# Shaping a minibinder for a SAM-dependent methyltransferase

The target is an S-adenosylmethionine (SAM)-dependent methyltransferase from Bacillaceae. The site is an exposed strand flanked by helices and loops, with hydrophobic patches among charged side chains.

Target sequence: MTQKARDTFGPNANAYVTSKNHAKGEDLELLKALISNSEAKTALDIATGAGHAAKTIAPYVQNVIAVDVTPEMLAAAQNVAATNRLTNIEFVEATAEKLPFSAFAFDLAVCRIAAHHFDEVSAFLREAYRVLKEGGRLYLLDNVALEEDALDRFYNKLETYRDPSHVRAYKKSEWLKMAEEAGFTVKQLHTFCKQFDFHDWTARVQLNEAKKRDLGKWMLAAGEREKQAYAIKEVDGAVSTFCGQSILLELEKN

Starting binder, 64 residues: MIEKFFKKQSKKLGLKDEQSKDVIDLNYYLYYTGRRKLLMKVVERKGNIITLVPLTEKEIKEIE

In silico complex, binder last:
């Protein structure tokens, strides 16, 4: 499934550099606020993508190591760092499930808008726990499924149809369980609505027009519970926007 | 006991027991993680963001 991530993100790396939801957002502003007074020296950005989280944290730490499996994404992230004159970010090709670092290496780690692509989220959490120092923090930012099973199924079908590299968006309850099983202490959970423009959201993965039309029709045919929960809005007979829930989960290694 | 508190709040809100909830009331969220219940309280609402923290053992006892 790492290869599915390469196949999806490699050809589309530039779209992720310019994506509104990836380049800027309330989640990055929240992350900045949480780390801006940190005494952290070394930071890890897991599955860095186009490097937006690494860019956000770099001014507040001595150095960042940013990892990703996709060479094209690492090249895009390097350009973002250079454009912003950031000299304290090192880029490394690695999976989240097997990090090439010693235990107790980092003061903080971030994983943003990536974990729904991981084949083994429990392995990712164990590796993040291993490489963090005692008292180190993991900041997990991702889109989540809602707690009702029908809404969970609806969201994961929606994402999987749009993006073949989608593995699973987990419920908040599932993230809390997996984090505690990995040994983390839950410090804070931040939740927020995230609006998606249907056109931009499908274009980012180059969904063809027939599939885009079929997906939009399927969304509009959904029950009222799904439409209300995901704020599916119709303009001129087509899906315009929808909202999902996103989180920032702050975890600590004892 | 915290279970009495949550049964009362769940009944007030029309919620079923033993299910993970995003909201039990304005100030509390309950997540059932399979083997335990994790009660979280709202500590901040700022714009679109809701910040939750787990209750301490002391805080759980004080609800009694």
């Amino acid at each position: 499934m790492t290869q599915k991530a390469r196949d999806t993100f490699g050809p589309n790396a530039n779209a992720y550099v310019t994506s509104k939801n990836h380049a800027k957002g309330e989640d990055l502003e929240l992350l900045k606020a949480l780390i801006s007074n940190s005494e952290a020296k070394t930071a890890l950005d897991i599955a860095t993508g186009a490097g937006h989280a690494a860019k956000t944290i770099a001014p507040y730490v001595q150095n960042v190591i940013a990892v990703d499996v996709t060479p094209e994404m690492l090249a895009a992230a390097q350009n973002v760092a250079a454009t912003n004159r950031l000299t304290n970010i090192e880029f490394v090709e690695a999976t989240a499930e097997k990090l090439p670092f010693s235990a107790f290496a980092f003061d903080l780690a971030v994983c943003r808008i990536a974990a729904h692509h991981f084949d083994e989220v429990s392995a990712f959490l164990r590796e993040a726990y291993r490489v963090l120092k005692e008292g180190g923090r993991l900041y997990l930012l991702d889109n989540v499924a809602l707690e009702e099973d029908a809404l969970d199924r609806f969201y994961n079908k929606l994402e999987t149809y749009r993006d073949p590299s989608h593995v699973r968006a987990y419920k908040k309850s599932e993230w809390l369980k997996m984090a505690e099983e990995a040994g983390f202490t839950v410090k804070q959970l931040h939740t927020f609505c995230k609006q998606f423009d249907f056109h931009d959201w499908t274009a980012r993965v180059q969904l063809n027009e027939a599939k885009k039309r079929d997906l939009g029709k399927w969304m509009l045919a959904a029950g009222e519970r799904e439409k209300q929960a995901y704020a599916i809005k119709e303009v001129d007979g087509a899906v315009s926007t929808f909202c999902g829930q996103s989180i920032l989960l702050e975890l600590e290694k004892n | 006991m915290i279970e009495k508190f949550f049964k009362k709040q769940s009944k007030k809100l029309g919620l079923k027991d033993e299910q993970s909830k995003d909201v039990i009331d304005l100030n509390y969220y309950l997540y059932y993680t399979g083997r335990r219940k994790l009660l979280m309280k709202v500590v901040e609402r700022k714009g679109n963001i809701i910040t939750l923290v787990p209750l301490t053992e002391k805080e759980i006892k004080e609800i009694e």

All structures here are predictions, and the outcomes are computed from their interfaces rather than measured. Each step mutates the parent, the best design so far, and its mutations are dropped unless the variant ranks higher. Mutated residues belong to the binder, and the partners they touch belong to the target.

## Step 1

Binder Tyr31 rests against target Glu147, Lys172, Ser173, Leu176 and Leu189. On the binder's second strand, Ile49 touches Leu30 and Phe192, Thr51 hydrogen-bonds to His190, and Leu52 meets Leu189 through packing and backbone pairing. What do Tyr31→Ile, Ile49→Arg, Thr51→Ser and Leu52→Pro do?

Result: The variant ranks far lower and cannot be placed reliably. Proline lacks the amide hydrogen used in strand pairing, which may contribute.

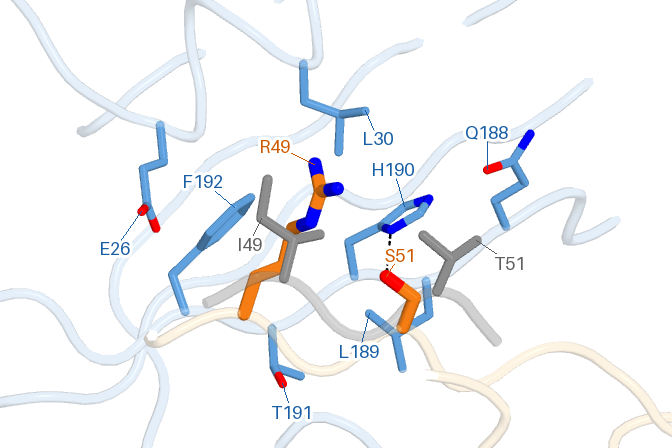
Ile49→Arg and Thr51→Ser near target Leu30, His190 and Phe192, with old side chains gray, new ones orange and target residues blue. Dashes in these pictures mark polar contacts in a single prediction; the text follows the consensus of the predictions, so the two can differ.

## Step 2

Thr33, on the binder's second helix, touches Lys177. How does Thr33→Gln fare with Tyr31→Ile, Thr51→Asn and Leu52→Ser, at the positions just described?

Result: This is a far poorer predicted binder, with an uncertain pose. Losing hydrophobic contact with target Leu189 is one possible cause.

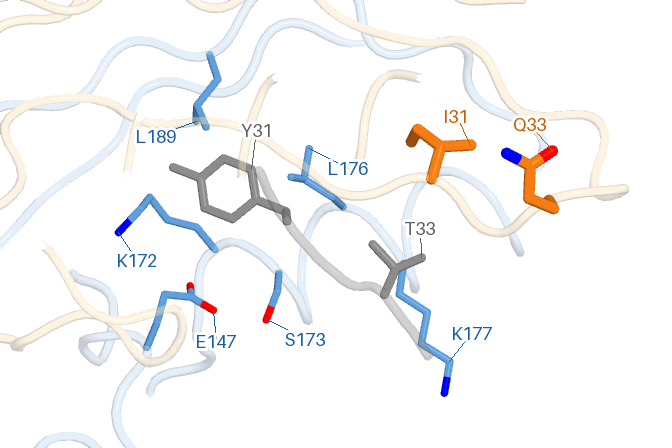
Tyr31→Ile and Thr33→Gln, overlaid on the parent's pose, near target Leu176 and Lys177.

## Step 3

Arg36 forms a salt bridge with Glu180, and Val53 touches Gln188. What follows from Arg36→Lys and Val53→Tyr, plus Ile49→Leu and Leu52→Val at the strand's hydrophobic contacts?

Result: The modelled interface deteriorates sharply, leaving no dependable pose. Most of these mutations preserve chemical character, so shape may matter too.

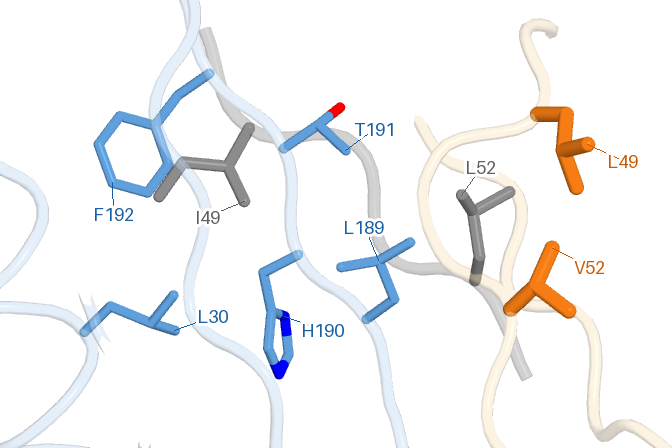
Ile49→Leu and Leu52→Val, overlaid on the parent's pose, near target Leu189 and Phe192.

## Step 4

Tyr31 and Leu52 both touch Leu189, while Arg36 meets Glu180 and Thr51 meets His190. What about Tyr31→Phe, Arg36→Glu, Thr51→Ser and Leu52→Gln?

Result: The set is predicted to be strongly deleterious, and placement is unresolved. Repulsion from target Glu180 and a polar group beside target Leu189 are plausible costs.

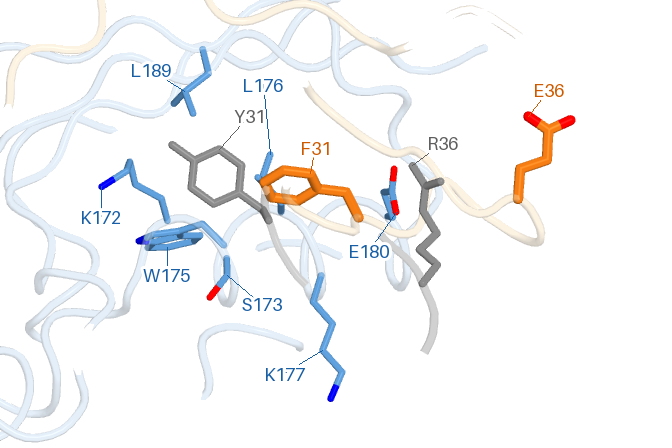
Tyr31→Phe and Arg36→Glu, overlaid on the parent's pose, near target Leu176 and Glu180.

## Step 5

Helix residue Asp22 forms a salt bridge with Lys172 near Glu147, and first-strand Met40 touches Leu189. Loop residue Asn48 hydrogen-bonds to Glu26 and the Cys193 backbone. How do Asp22→Glu, Met40→Gln and Asn48→His fare?

Result: The variant ranks far higher and becomes the parent. Glu22 keeps the salt bridge, touches Leu146 and hydrogen-bonds to the Glu147 backbone, perhaps through its longer reach. Gln40 meets Leu176, and His48 retains the hydrogen bonds. The pose shifts: binder Lys21 gains a salt bridge with Glu148, while binder Tyr31 leaves Glu147, Lys172 and Ser173. No single mutation can be credited.

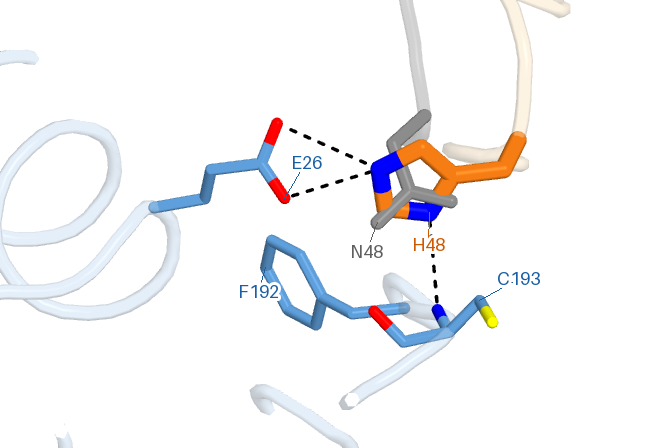
Asn48→His beside target Glu26, Phe192 and Cys193.

## Step 6

Helix residue Lys21 pairs with Glu148, while strand residues Leu52 and Pro54 touch Leu189 and Val186, respectively. What do Lys21→Asn, Leu52→Glu and Pro54→Asp do?

Result: The modelled interaction gets much weaker, and no trustworthy pose emerges. Acids probably suit these hydrophobic partners poorly, and asparagine cannot keep the salt bridge.

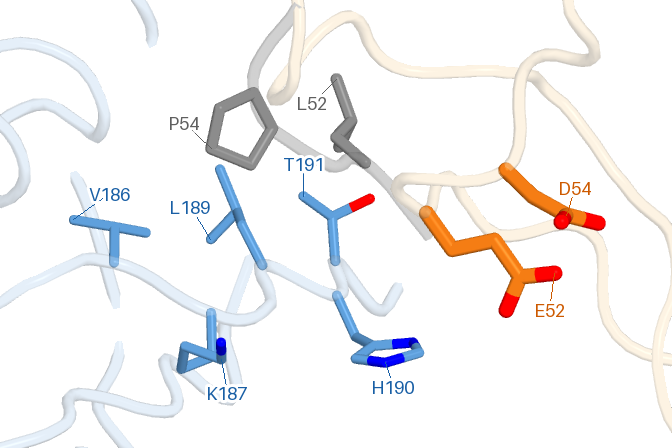
Leu52→Glu and Pro54→Asp near target Val186 and Leu189.

## Step 7

Glu22 bridges to Lys172, and loop residue Arg35 to Glu180 and Glu181. Ile50 and Leu52 pair with the backbones of Thr191 and Leu189. Where do Glu22→Phe, Arg35→Asn, Ile50→Asn and Leu52→Phe leave the design?

Result: It ranks lower. Strand pairing survives and Phe52 also reaches Thr191, but Phe22 touches only Leu146 and Asn35 only Lys177. The lost salt bridges may outweigh the added packing.

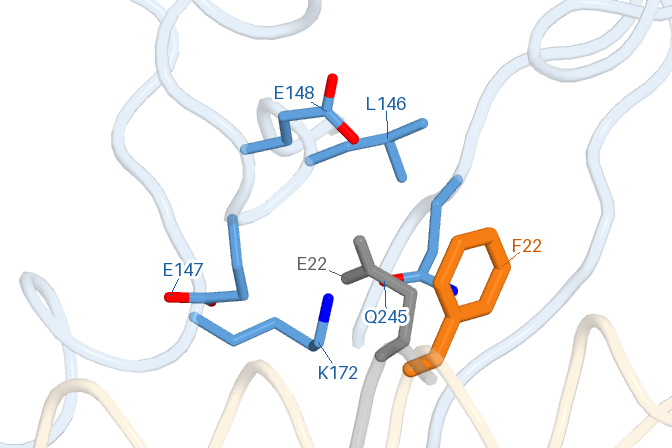
Glu22→Phe near target Leu146, Glu147 and Lys172.

## Step 8

Helix residue Asp25 touches Glu147, and loop residue Leu38 lies against Leu176 and Glu180. Ile49 now meets Glu26 and Phe192, while Ile50 pairs with Thr191. What comes of Asp25→Tyr, Leu38→Lys, Ile49→Asp and Ile50→Ser?

Result: A much poorer predicted binder emerges, without a settled pose. Putting charges at the hydrophobic contacts of binder positions 38 and 49 may be responsible.

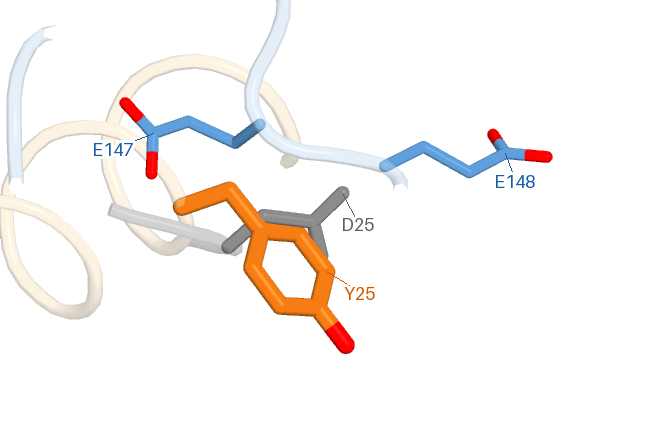
Asp25→Tyr, overlaid on the parent's pose, near target Glu147 and Glu148.

## Step 9

Loop residue Lys16 has no lasting partner, Leu38 and Gln40 touch Leu176, and His48 bonds to Glu26 and Cys193. How do Lys16→Glu, Leu38→Gln, Gln40→Met and His48→Asn fare?

Result: The modelled interface deteriorates greatly. Asn48 keeps the hydrogen bonds, but Gln38 only grazes Leu176 and Met40 returns to Leu189. The pose shifts, and binder Lys21 loses its salt bridge. A looser hold on target Leu176 is a likely contributor.

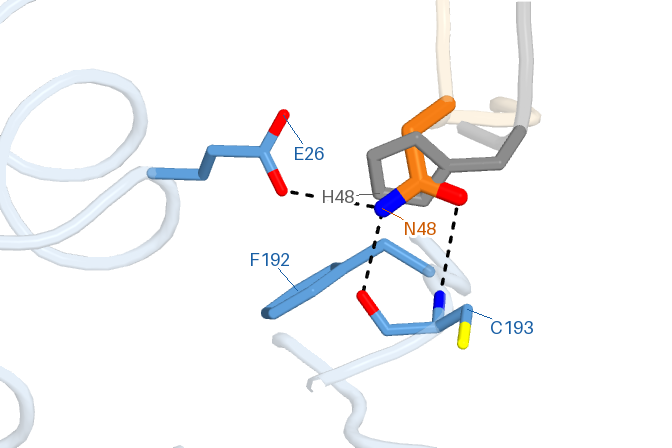
His48→Asn beside target Glu26, Phe192 and Cys193.

## Step 10

Lys16 and Thr33 lack consistent partners, helix residue Tyr29 touches Ser173, and His48 bonds to Glu26 and Cys193. What do Lys16→Asp, Tyr29→Gln, Thr33→Met and His48→Asn do?

Result: The modelled interface improves, making this the parent. Gln29 touches Glu147 and Ser173, Met33 lies against Ser173 and Lys177, and binder Leu30 gains Leu176. Asn48 keeps the hydrogen bonds, while Asp16 stays unengaged. Fuller helix packing may explain the gain. Since His48→Asn also appears here, it probably did not cause the step 9 loss alone.

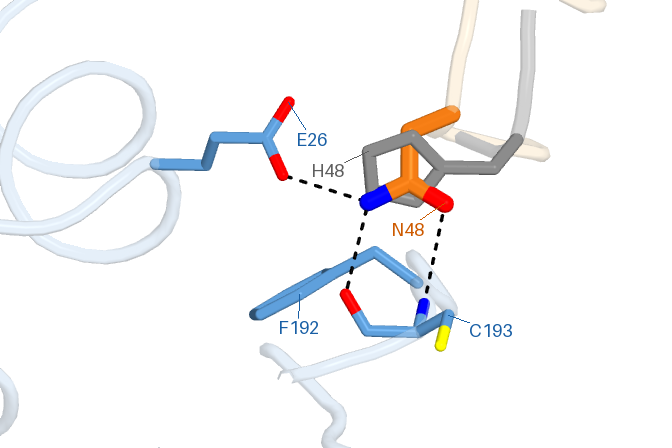
His48→Asn with target Glu26, Phe192 and Cys193.

## Step 11

Met33 touches Ser173 and Lys177, Leu38 meets Leu176 and Glu180, Asn48 bonds to Glu26, and Leu52 rests against Leu189. What follows from Met33→Tyr, Leu38→Pro, Asn48→His and Leu52→Ala?

Result: Together they are predicted to be strongly deleterious. Tyr33 just brushes Lys177, Pro38 loses Leu176, and Ala52 keeps only its backbone bond. His48 retains the hydrogen bonds, so lost side-chain packing seems the likelier cost.

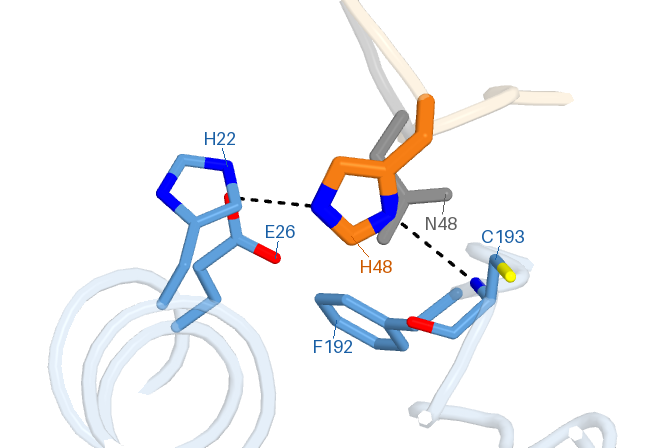
Asn48→His near target His22, Glu26, Phe192 and Cys193.

## Step 12

On the binder's helix, Leu26 touches Glu147, Lys172 and Ser173, and Leu30 touches Ser173 and Leu176. Ile49 meets the target's own Leu30. What about Leu26→Arg, Leu30→Trp and Ile49→Asp?

Result: The design ranks far lower, with its position in doubt. Arginine may repel target Lys172, tryptophan may crowd the interface, and aspartate is an unlikely partner for leucine.

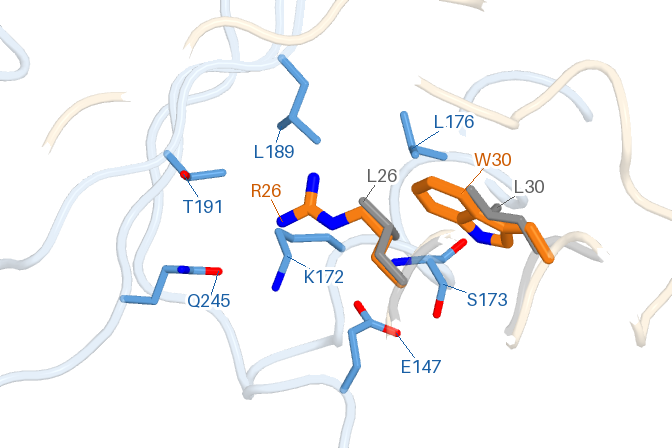
Leu26→Arg and Leu30→Trp, overlaid on the parent's pose, near target Lys172, Ser173 and Leu176.

## Step 13

Helix residue Glu18 bridges to Arg225 and hydrogen-bonds to Gln228. Met33 touches Ser173 and Lys177, loop residue Lys37 grazes Glu180, and Pro54 meets Val186. How do Glu18→Gln, Met33→Asn, Lys37→Tyr and Pro54→Trp fare?

Result: The modelled interaction gets weaker. Gln18 bonds to the Ala229 backbone instead, Asn33 and Tyr37 find no regular partner, and Trp54 skims Val186 and Lys187. Losing charge pairing and packing probably contributes.

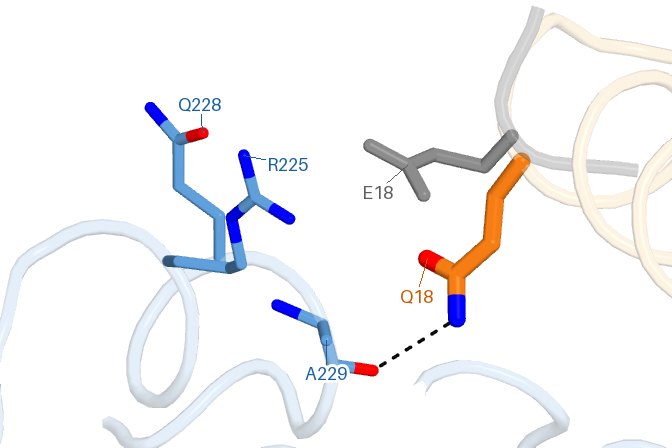
Glu18→Gln near target Arg225, Gln228 and Ala229.

## Step 14

Gln29 and Met33 both touch Ser173, while Asn48 bonds to Glu26 and Cys193. What do Gln29→Leu, Met33→Thr and Asn48→Leu do?

Result: The variant is a far poorer predicted binder and lacks a credible pose. Earlier parents tolerated Thr33, so suspicion falls on the leucines, especially Leu48, whose side chain cannot hydrogen-bond.

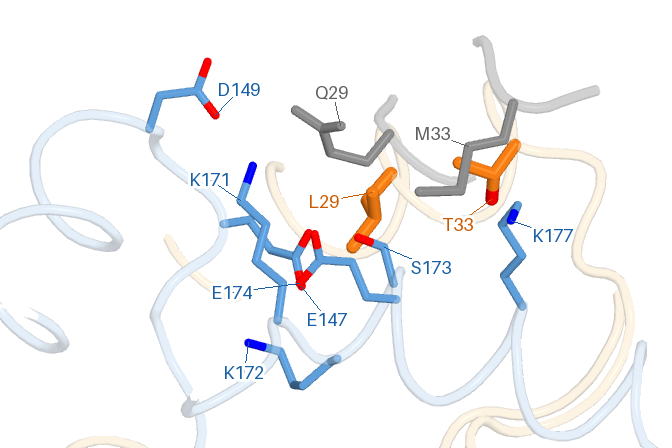
Gln29→Leu and Met33→Thr, overlaid on the parent's pose, near target Glu147, Ser173 and Lys177.

## Step 15

Lys37 grazes Glu180, Gln40 touches Leu176, and Thr51 both packs against and hydrogen-bonds to His190. Where do Lys37→His, Gln40→Trp and Thr51→Asn leave the design?

Result: It ranks lower. His37 hydrogen-bonds to Glu180 and Trp40 adds Val186, Gln188 and Leu189, while Asn51 keeps only the hydrogen bond and binder Pro54 leaves Val186. These mixed changes do not clearly explain the drop.

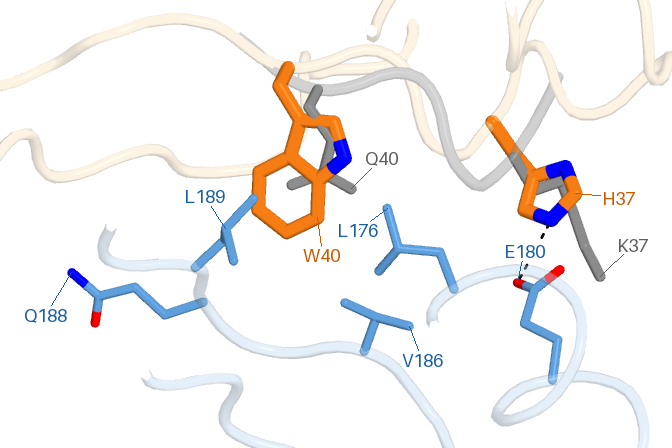
Gln40→Trp and Lys37→His near target Leu176, Glu180 and Val186.

## Step 16

Met33 touches Ser173 and Lys177, Arg35 bridges to Glu180 and Glu181, and Leu38 meets Leu176 and Glu180. What comes of Met33→Pro, Arg35→Gly and Leu38→Gln?

Result: The combination is predicted to be deleterious. Pro33 and Gly35 disengage, and Gln38 trades Leu176 for a hydrogen bond to Glu180. That bond apparently cannot replace the lost packing and salt bridges.

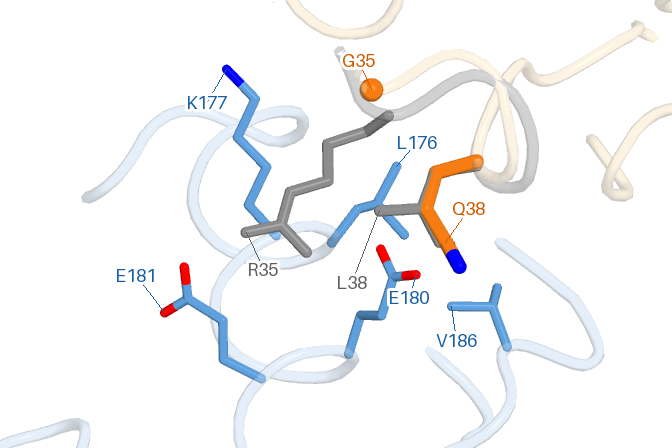
Leu38→Gln and Arg35→Gly near target Leu176, Glu180 and Glu181.

## Step 17

Arg35 and Leu38 have those same partners, Ile50 pairs with Thr191, and Pro54 touches Val186. How do Arg35→Asp, Leu38→His, Ile50→Ser and Pro54→Gln fare?

Result: The modelled interface deteriorates. Asp35 sits near the like-charged Glu180, His38 bonds to Glu180 but loses Leu176, and Gln54 hardly reaches Val186. Ser50 preserves backbone pairing. Charge reversal and reduced packing probably outweigh a new salt bridge from binder Lys37 to Glu180.

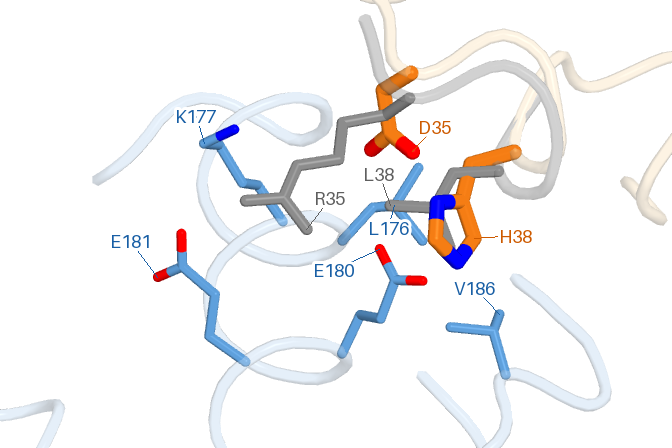
Leu38→His and Arg35→Asp near target Leu176, Glu180 and Glu181.

## What the predictions favor

The best design comes from step 10 and ranks far higher than the start, with a confidently predicted interface. It carries Lys16→Asp, Asp22→Glu, Tyr29→Gln, Thr33→Met and Met40→Gln.

Final sequence: MIEKFFKKQSKKLGLDDEQSKEVIDLNYQLYYMGRRKLLQKVVERKGNIITLVPLTEKEIKEIE

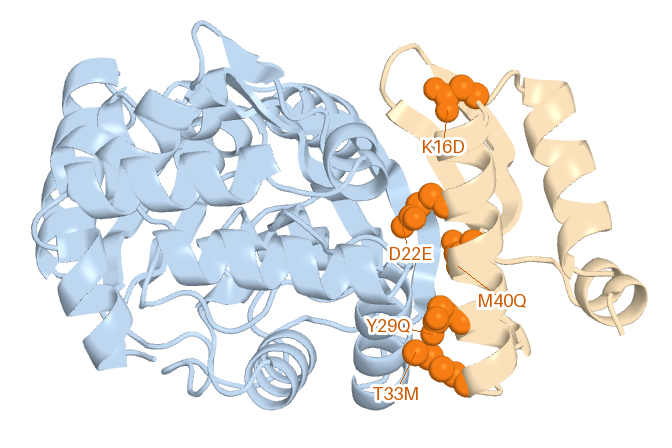
The final complex, with the target pale blue, the binder pale orange and side chains that differ from the start as orange spheres.

Because mutations always came in groups, individual preferences are inferred. The predictions favor a strand whose positions 50 and 52 pair with target Thr191 and Leu189. Around that pairing they favor leucine at 52, hydrophobic Ile49 and Pro54, Thr51 against target His190, and hydrogen-bonding asparagine or histidine at 48.

Along the binder's helix, they favor Glu18, Lys21 and Glu22 opposite target Arg225, Glu148 and Lys172. Binder Leu26, Gln29, Leu30 and Met33 pack around target Ser173. Beyond the helix, Arg35 complements target Glu180 and Glu181, while Leu38 and Gln40 cover target Leu176.

They disfavor removing those salt bridges, placing charges at binder positions 38, 49, 52 or 54, putting proline in the paired stretch, and exchanging hydrophobic packing at 38 for a hydrogen bond.